# Shaping a nanobody against Endonuclease V

The target was Endonuclease V from Bacteroidota, a member of a family of nucleases that recognize deaminated bases. The site comprised a helical stretch from leucine and proline to a pair of glutamines, the loop after it, a second helix and a nearby strand.

Target sequence: MIYAFDSYYYDDKAKTVGIVLDSFTAASPAQVYTEIKEGIEAYEPGAFYKRELPCIASLLQQMPATLPQAIIIDGFVVLDDEGNKGLGGYVFELLEGKVPVIGVAKTDYAGFEQLKRAVLRGESQRPLFVSALGMDIDTAAAHIKSMYGEFRIPQVLKELDTLTKQV

Starting nanobody, numbered sequentially along the chain: QVQLQESGGGLVQAGGSLRLSCAASGRTDGIASMGWFRQAPGKEREFVAAIWQVGGFTNYADSVKGRFTISRDNAKNTVYLQMNSLKPEDTAVYYCAARAFTGSGTLQNYWGQGTQVTVSS

The predicted pose of the binder on its target:
Amino acid sequence: MIYAFDSYYYDDKAKTVGIVLDSFTAASPAQVYTEIKEGIEAYEPGAFYKRELPCIASLLQQMPATLPQAIIIDGFVVLDDEGNKGLGGYVFELLEGKVPVIGVAKTDYAGFEQLKRAVLRGESQRPLFVSALGMDIDTAAAHIKSMYGEFRIPQVLKELDTLTKQV
Amino acid sequence: QVQLQESGGGLVQAGGSLRLSCAASGRTDGIASMGWFRQAPGKEREFVAAIWQVGGFTNYADSVKGRFTISRDNAKNTVYLQMNSLKPEDTAVYYCAARAFTGSGTLQNYWGQGTQVTVSS
């Protein structure tokens, strides 16, 4: 099983969606979990994880106790070649390093090269940017490239984004 | 390998307060989170509240948010559920739960035996 998470923020709320995939190549989620949390802190530049990590933590408590093979998050696991944590790095730490975390970002984060991989999918010339902890980064990139769909964004990750925005 | 012992249940009038405790023993070093579930007669067990070992993040079911508070004493491996403004609908058996990493790389649920909370009008 693979889990993927994304959140959408509106007013003082966050809608967080967690999907369960039977494999990286699954065409659709096997299960969908959602939660709307209120009283969400204002966006803080340089600390993007502060809004989303509590939401992911909350949703994980409602999901099965079984450890997934990996967790996919929107954004980066690390923010530089020194390994400073992004959102995915804090998710990895929350689970005490026992679950690999793959970050998939639609926009490049300048200033590092060794701890990210550009992945081209379909006919697109705009790569996705993959980072990972707990898994070899080239293996993580291969997984993201293998995901179901003919377009830049894997079909299940596009569905995940859509679900977060149905508020 | 994790044993959970609840205490603090009982009979209380609506609007009253009660504090539940859950002490963990055994192999507590792998505990990722602890929390509470409840089950009323004829209903499925439902989530109430949880607290994470890392970061101390808390989450609550909507039905108890603002009335119940979960907290932890790390020195005693004990979590508490402070239940305020109790309603007859809160009547249930309350189960302590822990999610813990095993040595085989799995995550496993552990449950207490449960403690009865009865809220009378």

All structures and outcomes here were computed, and no experiment supports them.

At the start, the binder's Trp52 in CDR2 lay against target Ala57, Leu60, Gln61, Leu94 and Leu95, while Ser33 in CDR1 hydrogen-bonded to target Gln61. In CDR3, Arg99, Phe101 and Leu107 met the loops following the two helices.

## The two helices and the Gln61 region

Round 1 introduced G55L/F57V in CDR2, and the modelled interface improved. The binder's Gly55 had made no lasting contact, whereas leucine reached target Glu93. Val57 kept the phenylalanine's contacts with target Leu53 and Leu94 and added Pro54. Both aliphatic side chains plausibly covered nonpolar surface, though their contributions could not be separated. This design became the current lead.

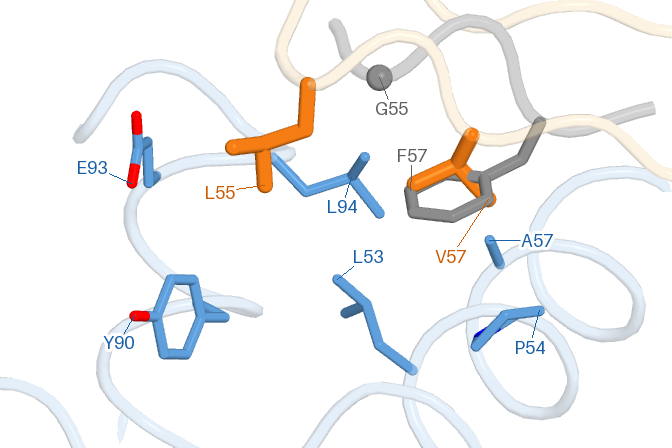
G55L/F57V near target Leu53, Pro54, Glu93 and Leu94, with old side chains gray, new ones orange and target residues blue. Here and below, any dashes link polar atoms that lie close in one sampled model; a bond that most other predictions lack is treated as absent in the text.

Round 2 tried V57H/R99A, which was predicted to be very harmful. In the current lead, Val57 covered a hydrophobic patch and Arg99 hydrogen-bonded to the target backbone at Leu60, Gln61 and Met63. Histidine is more polar than valine, and alanine cannot form those bonds. The variant could not be placed reliably, so its contacts were unknown.

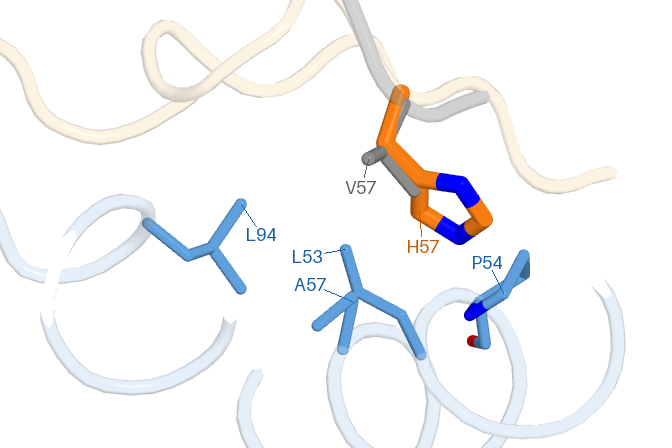
V57H, overlaid on the earlier design's pose, beside target Leu53, Pro54 and Leu94.

In round 3, T58I/R99K was predicted to be harmless but brought no gain. The binder's Lys99 still touched target Gln61 and kept the hydrogen bond to the Met63 backbone, suggesting that a long, basic side chain could stand in for arginine. Thr58 had only grazed target Pro54, and isoleucine found no regular partner. The current lead stayed.

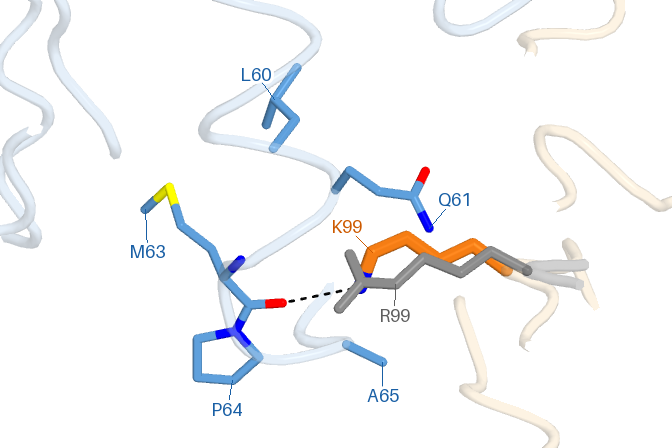
R99K beside target Leu60, Gln61, Met63 and Ala65.

With W52Y in round 4, the modelled interface was essentially unchanged. The smaller ring on the binder lost target Leu60 and Leu95 but still met Ala57, Gln61 and Leu94, and it hydrogen-bonded to Gln61 and the Ala57 backbone. Polar bonds may have offset the lost hydrophobic coverage. Trp52 was retained.

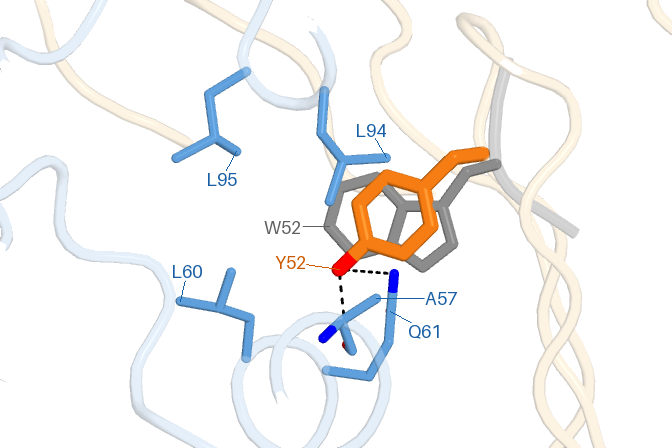
W52Y among target Ala57, Leu60, Gln61, Leu94 and Leu95.

Round 5 tested V57Y, and the modelled interface deteriorated. The binder's valine had touched target Leu53, Pro54 and Leu94, but tyrosine touched only Pro54. Since phenylalanine had reached both leucines in the starting design, ring size alone was an unlikely explanation; the hydroxyl may have suited this nonpolar patch poorly.

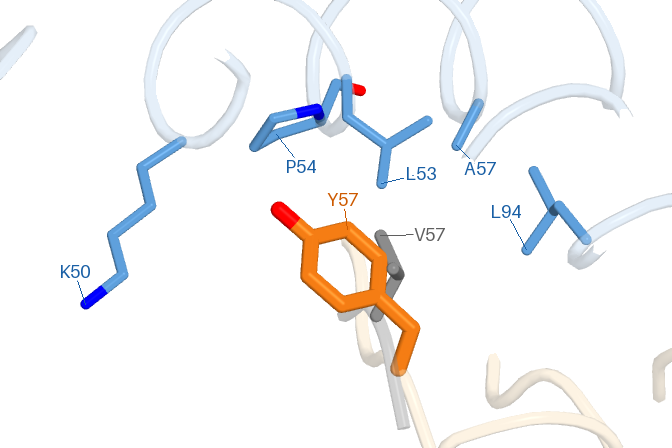
V57Y near target Leu53, Pro54 and Leu94.

## CDR3 and the target's loops

The round 6 pair, R99L/F101L, was predicted to be strongly harmful. The binder's Leu99 only brushed target Leu60 and offered none of arginine's hydrogen bonds. Leu101 kept target Leu95 and Lys98 but lost Leu67 and Glu96, which the broader phenyl ring had covered. Either loss, or both, could have been responsible.

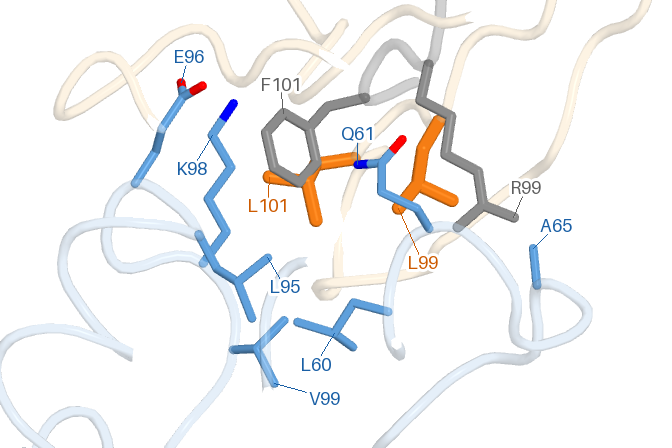
R99L/F101L with target Leu60, Gln61, Ala65, Leu95, Glu96 and Lys98.

L107P followed in round 7 and was predicted to be harmful. The binder's leucine had rested on target Ala65 and Leu67, while proline held no stable contact. Binder Phe101 also gained Ala65 and lost Glu96 and Lys98. Proline's constrained backbone may have reshaped CDR3, spreading the effect beyond one position.

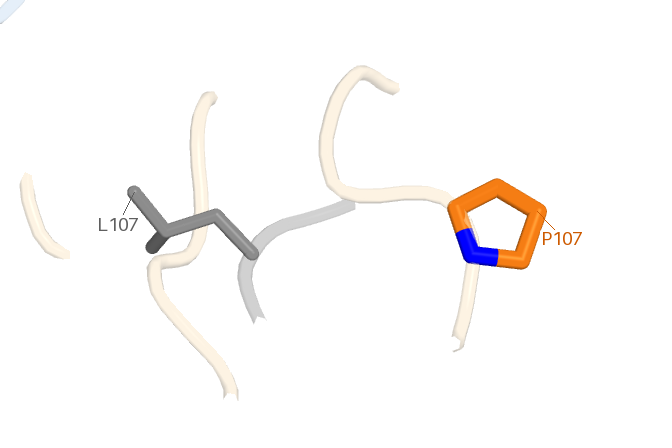
L107P, with the old binder overlaid on the new pose and no target residue near enough to draw.

In round 8, G105W/T106V made the modelled interface deteriorate. Both original CDR3 residues had scarcely reached target Leu67. Trp105 now lay against it and formed a backbone hydrogen bond, Val106 met target Ala65, and binder Leu107 bonded to the Ala65 backbone. Only Arg99's contact with Ala65 was lost, so the contacts did not explain the decline.

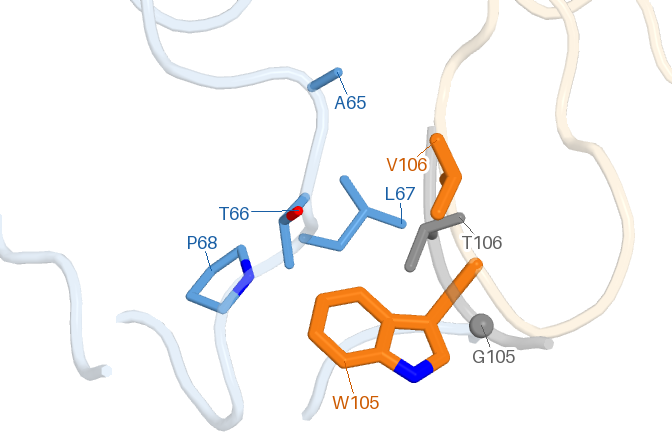
G105W/T106V along target Ala65, Thr66, Leu67 and Pro68.

Round 9 combined W52S/T106D, and the modelled interface deteriorated sharply, with no trustworthy binding arrangement. Serine removed the binder's large ring between the two helices, and aspartate put a charge at a position near target Leu67. Losing the ring was a plausible cause, given that tyrosine had been tolerated, but neither replacement was tested alone.

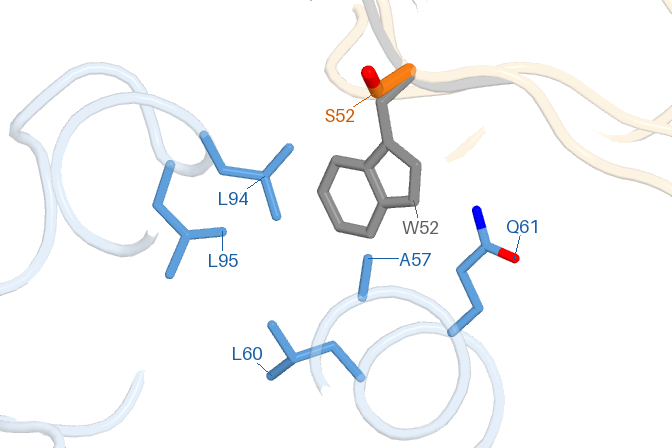
W52S, superposed on the earlier design's pose, near target Ala57, Leu60, Gln61, Leu94 and Leu95.

For round 10, R99H/L107I was predicted to be harmful. The binder's Ile107 preserved the contacts with target Ala65 and Leu67 and added a backbone hydrogen bond to Ala65. The shorter His99 still touched target Gln61 but made none of arginine's backbone bonds. That pointed toward position 99, although the pairing left the cause uncertain.

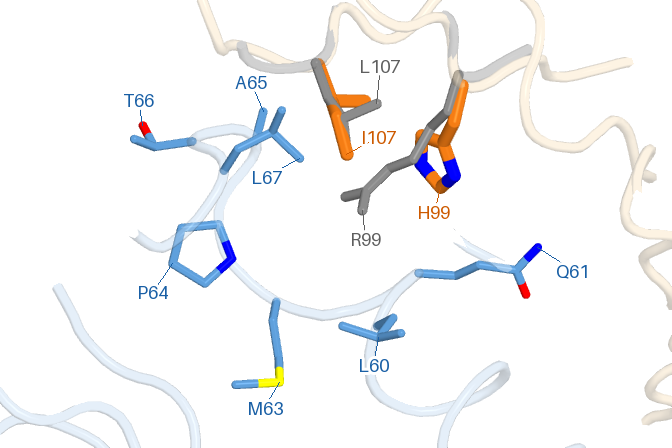
R99H/L107I beside target Leu60, Gln61, Met63, Ala65 and Leu67.

## The acidic edge and the Gln61 backbone

Round 11 brought V54R/N109R, and the modelled interface improved. In CDR2, Arg54 met the same target residues as valine had: Glu93, Leu94 and Glu96. Its positive charge may have suited this acidic edge, although no salt bridge appeared. In CDR3, Asn109 had hardly touched target Ala65, whereas Arg109 hydrogen-bonded to the Gln61 backbone.

The binder's Gly105 and Leu107 also gained backbone bonds to target Leu67 and Ala65, respectively, while Arg99 lost several contacts. Both replacements were carried forward in the new current lead, with the credit unassigned.

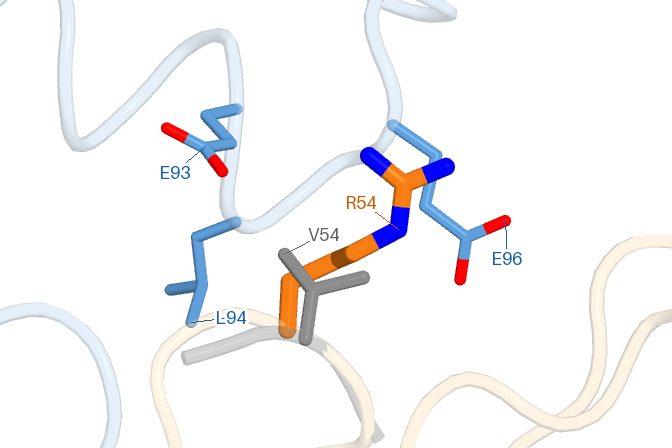
V54R beside target Glu93, Leu94 and Glu96.

In round 12, I31R/L55G was predicted to be very harmful. Binder position 31, in CDR1, only skimmed target Glu96 as either isoleucine or arginine. Leu55 had been resting on target Tyr90 and Glu93, and glycine lost both. This uncovered helix surface was the likelier cause, though an effect of Arg31 could not be excluded.

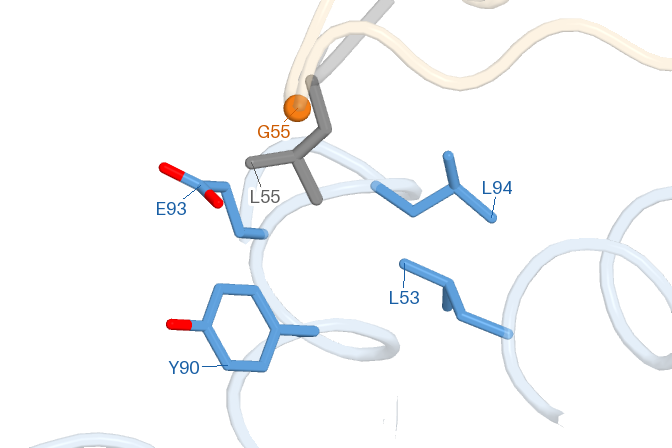
L55G near target Tyr90, Glu93 and Leu94.

With L55D/R109N in round 13, the modelled interface deteriorated severely, and no dependable pose emerged. The binder's Asp55 would bring a negative charge close to target Glu93, where leucine had supplied nonpolar contact. Returning to Asn109 removed the long side chain that had reached the Gln61 backbone. Both explanations remained inferences.

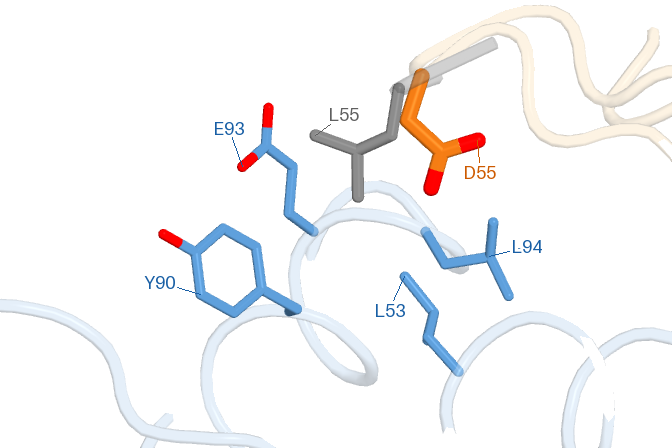
L55D, laid over the earlier design's pose, near target Tyr90, Glu93 and Leu94.

## The Ala65 loop and its CDR3 partners

Round 14 made the single replacement L107Y, which was predicted to be strongly harmful. Tyrosine still touched target Leu67, but the binder lost the backbone bonds from position 107 to Ala65 and from Gly105 to Leu67, along with Thr106's contact with Ala65. The bulkier ring probably pushed the two loops out of register, and new contacts elsewhere did not compensate.

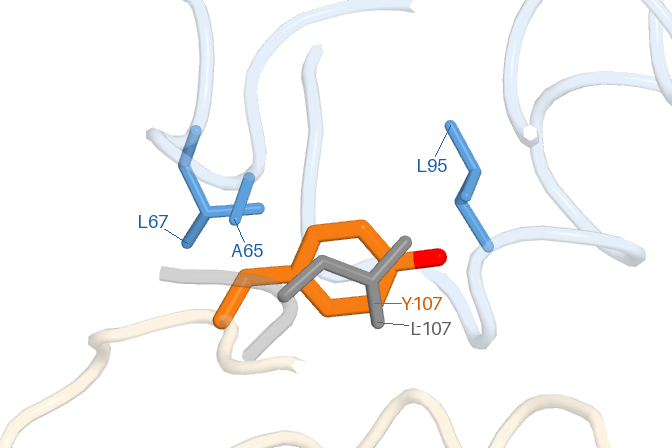
L107Y near target Ala65, Leu67 and Leu95.

R99L on its own, in round 15, was predicted to be helpful. The binder gave up arginine's bonds to the backbone of target Leu60 and Gln61, and leucine settled against Ala65. Framework Phe47 gained target Gln61 and Gln62, and Ala50 gained Gln61, although a few contacts elsewhere disappeared. This variant became the current lead.

The same replacement had been part of the harmful pair in round 6. This time Phe101 was intact and Arg109 was bonding to Gln61, which may have made a second arginine there dispensable.

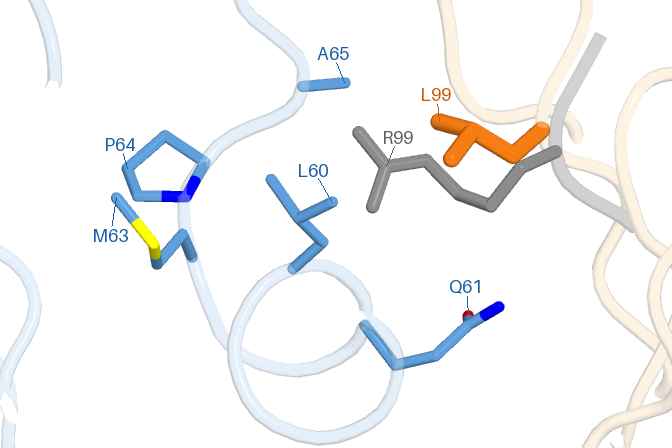
R99L beside target Leu60, Gln61, Met63 and Ala65.

## The second helix and its neighbours

Round 16 tested R54F/R109Y, and the modelled interface deteriorated greatly. The binder's Tyr109 preserved both of arginine's hydrogen bonds to target Gln61 and added contact with Ala65. Phe54 left target Glu96 and spread over Leu53, Tyr90, Glu93 and Leu94, while binder Leu55 lost Glu93 and Leu94. The ring may have crowded its neighbour, and removing two positive charges near an acidic surface may also have mattered.

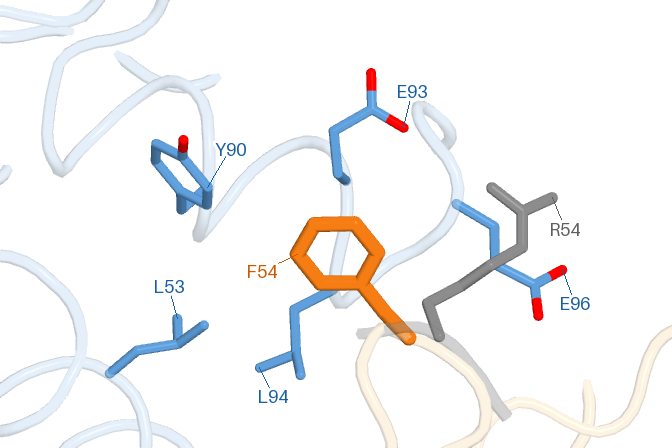
R54F among target Leu53, Tyr90, Glu93, Leu94 and Glu96.

In round 17, L55D/V57F was predicted to be very harmful, and the complex could not be modelled with confidence. The binder's Leu55 had covered target Tyr90, Glu93 and Leu94, and Val57 had covered Leu53 and Leu94. Phe57 had been compatible with the starting pose, so suspicion fell mainly on placing aspartate beside Glu93, as in round 13.

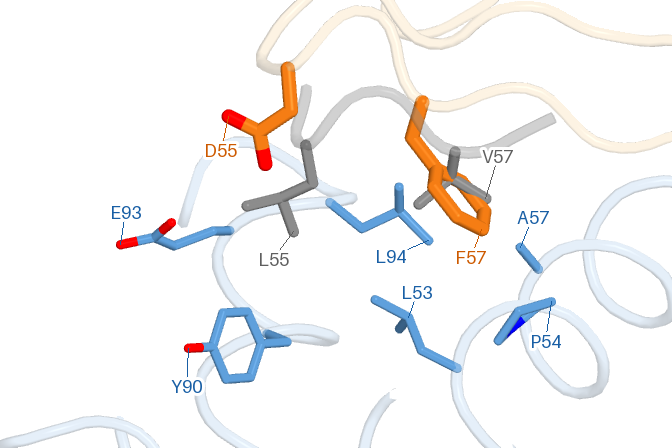
L55D/V57F, overlaid on the earlier design's pose, near target Leu53, Tyr90, Glu93 and Leu94.

## The whole interface

The best design came from round 15 and carried V54R/G55L/F57V/R99L/N109R. Its modelled interface was confidently placed and greatly improved over the start.

Final sequence: QVQLQESGGGLVQAGGSLRLSCAASGRTDGIASMGWFRQAPGKEREFVAAIWQRLGVTNYADSVKGRFTISRDNAKNTVYLQMNSLKPEDTAVYYCAALAFTGSGTLQRYWGQGTQVTVSS

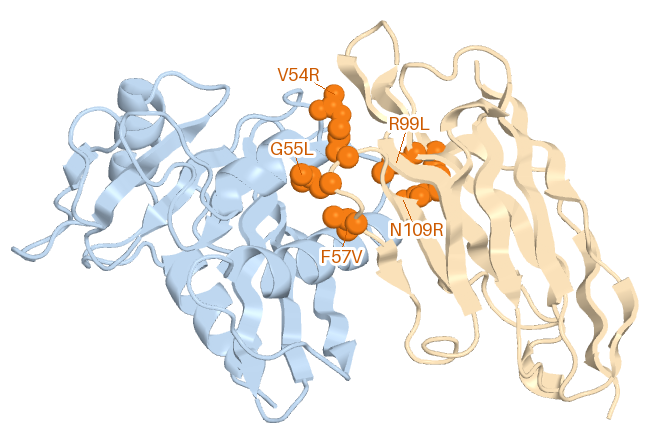
The final complex, with the target pale blue, the binder pale orange and side chains differing from the start as orange spheres.

Across the target's helices, the predictions favored an aromatic residue at binder position 52, either tryptophan or tyrosine, with Leu55 on Tyr90, Glu93 and Leu94 and a compact Val57 on Leu53 and Leu94. Arg54 at the acidic edge and Arg109 at Gln61 were favored as a pair. With that pair present, leucine was preferred to arginine at position 99.

Along the target's loops, the favored design kept Phe101 across Leu67, Leu95, Glu96 and Lys98, and Leu107 on Thr66 and Leu67. Its Ser33 hydrogen-bonded to target Gln61, and framework Asp62 formed a salt bridge with target Lys37, although neither position was varied.

The predictions argued directly against tyrosine at binder position 57 and proline or tyrosine at 107. From paired replacements, they also suggested avoiding glycine or aspartate at 55, serine at 52, and removal of the hydrogen-bond donor at 99 unless another residue reaches the backbone around target Gln61.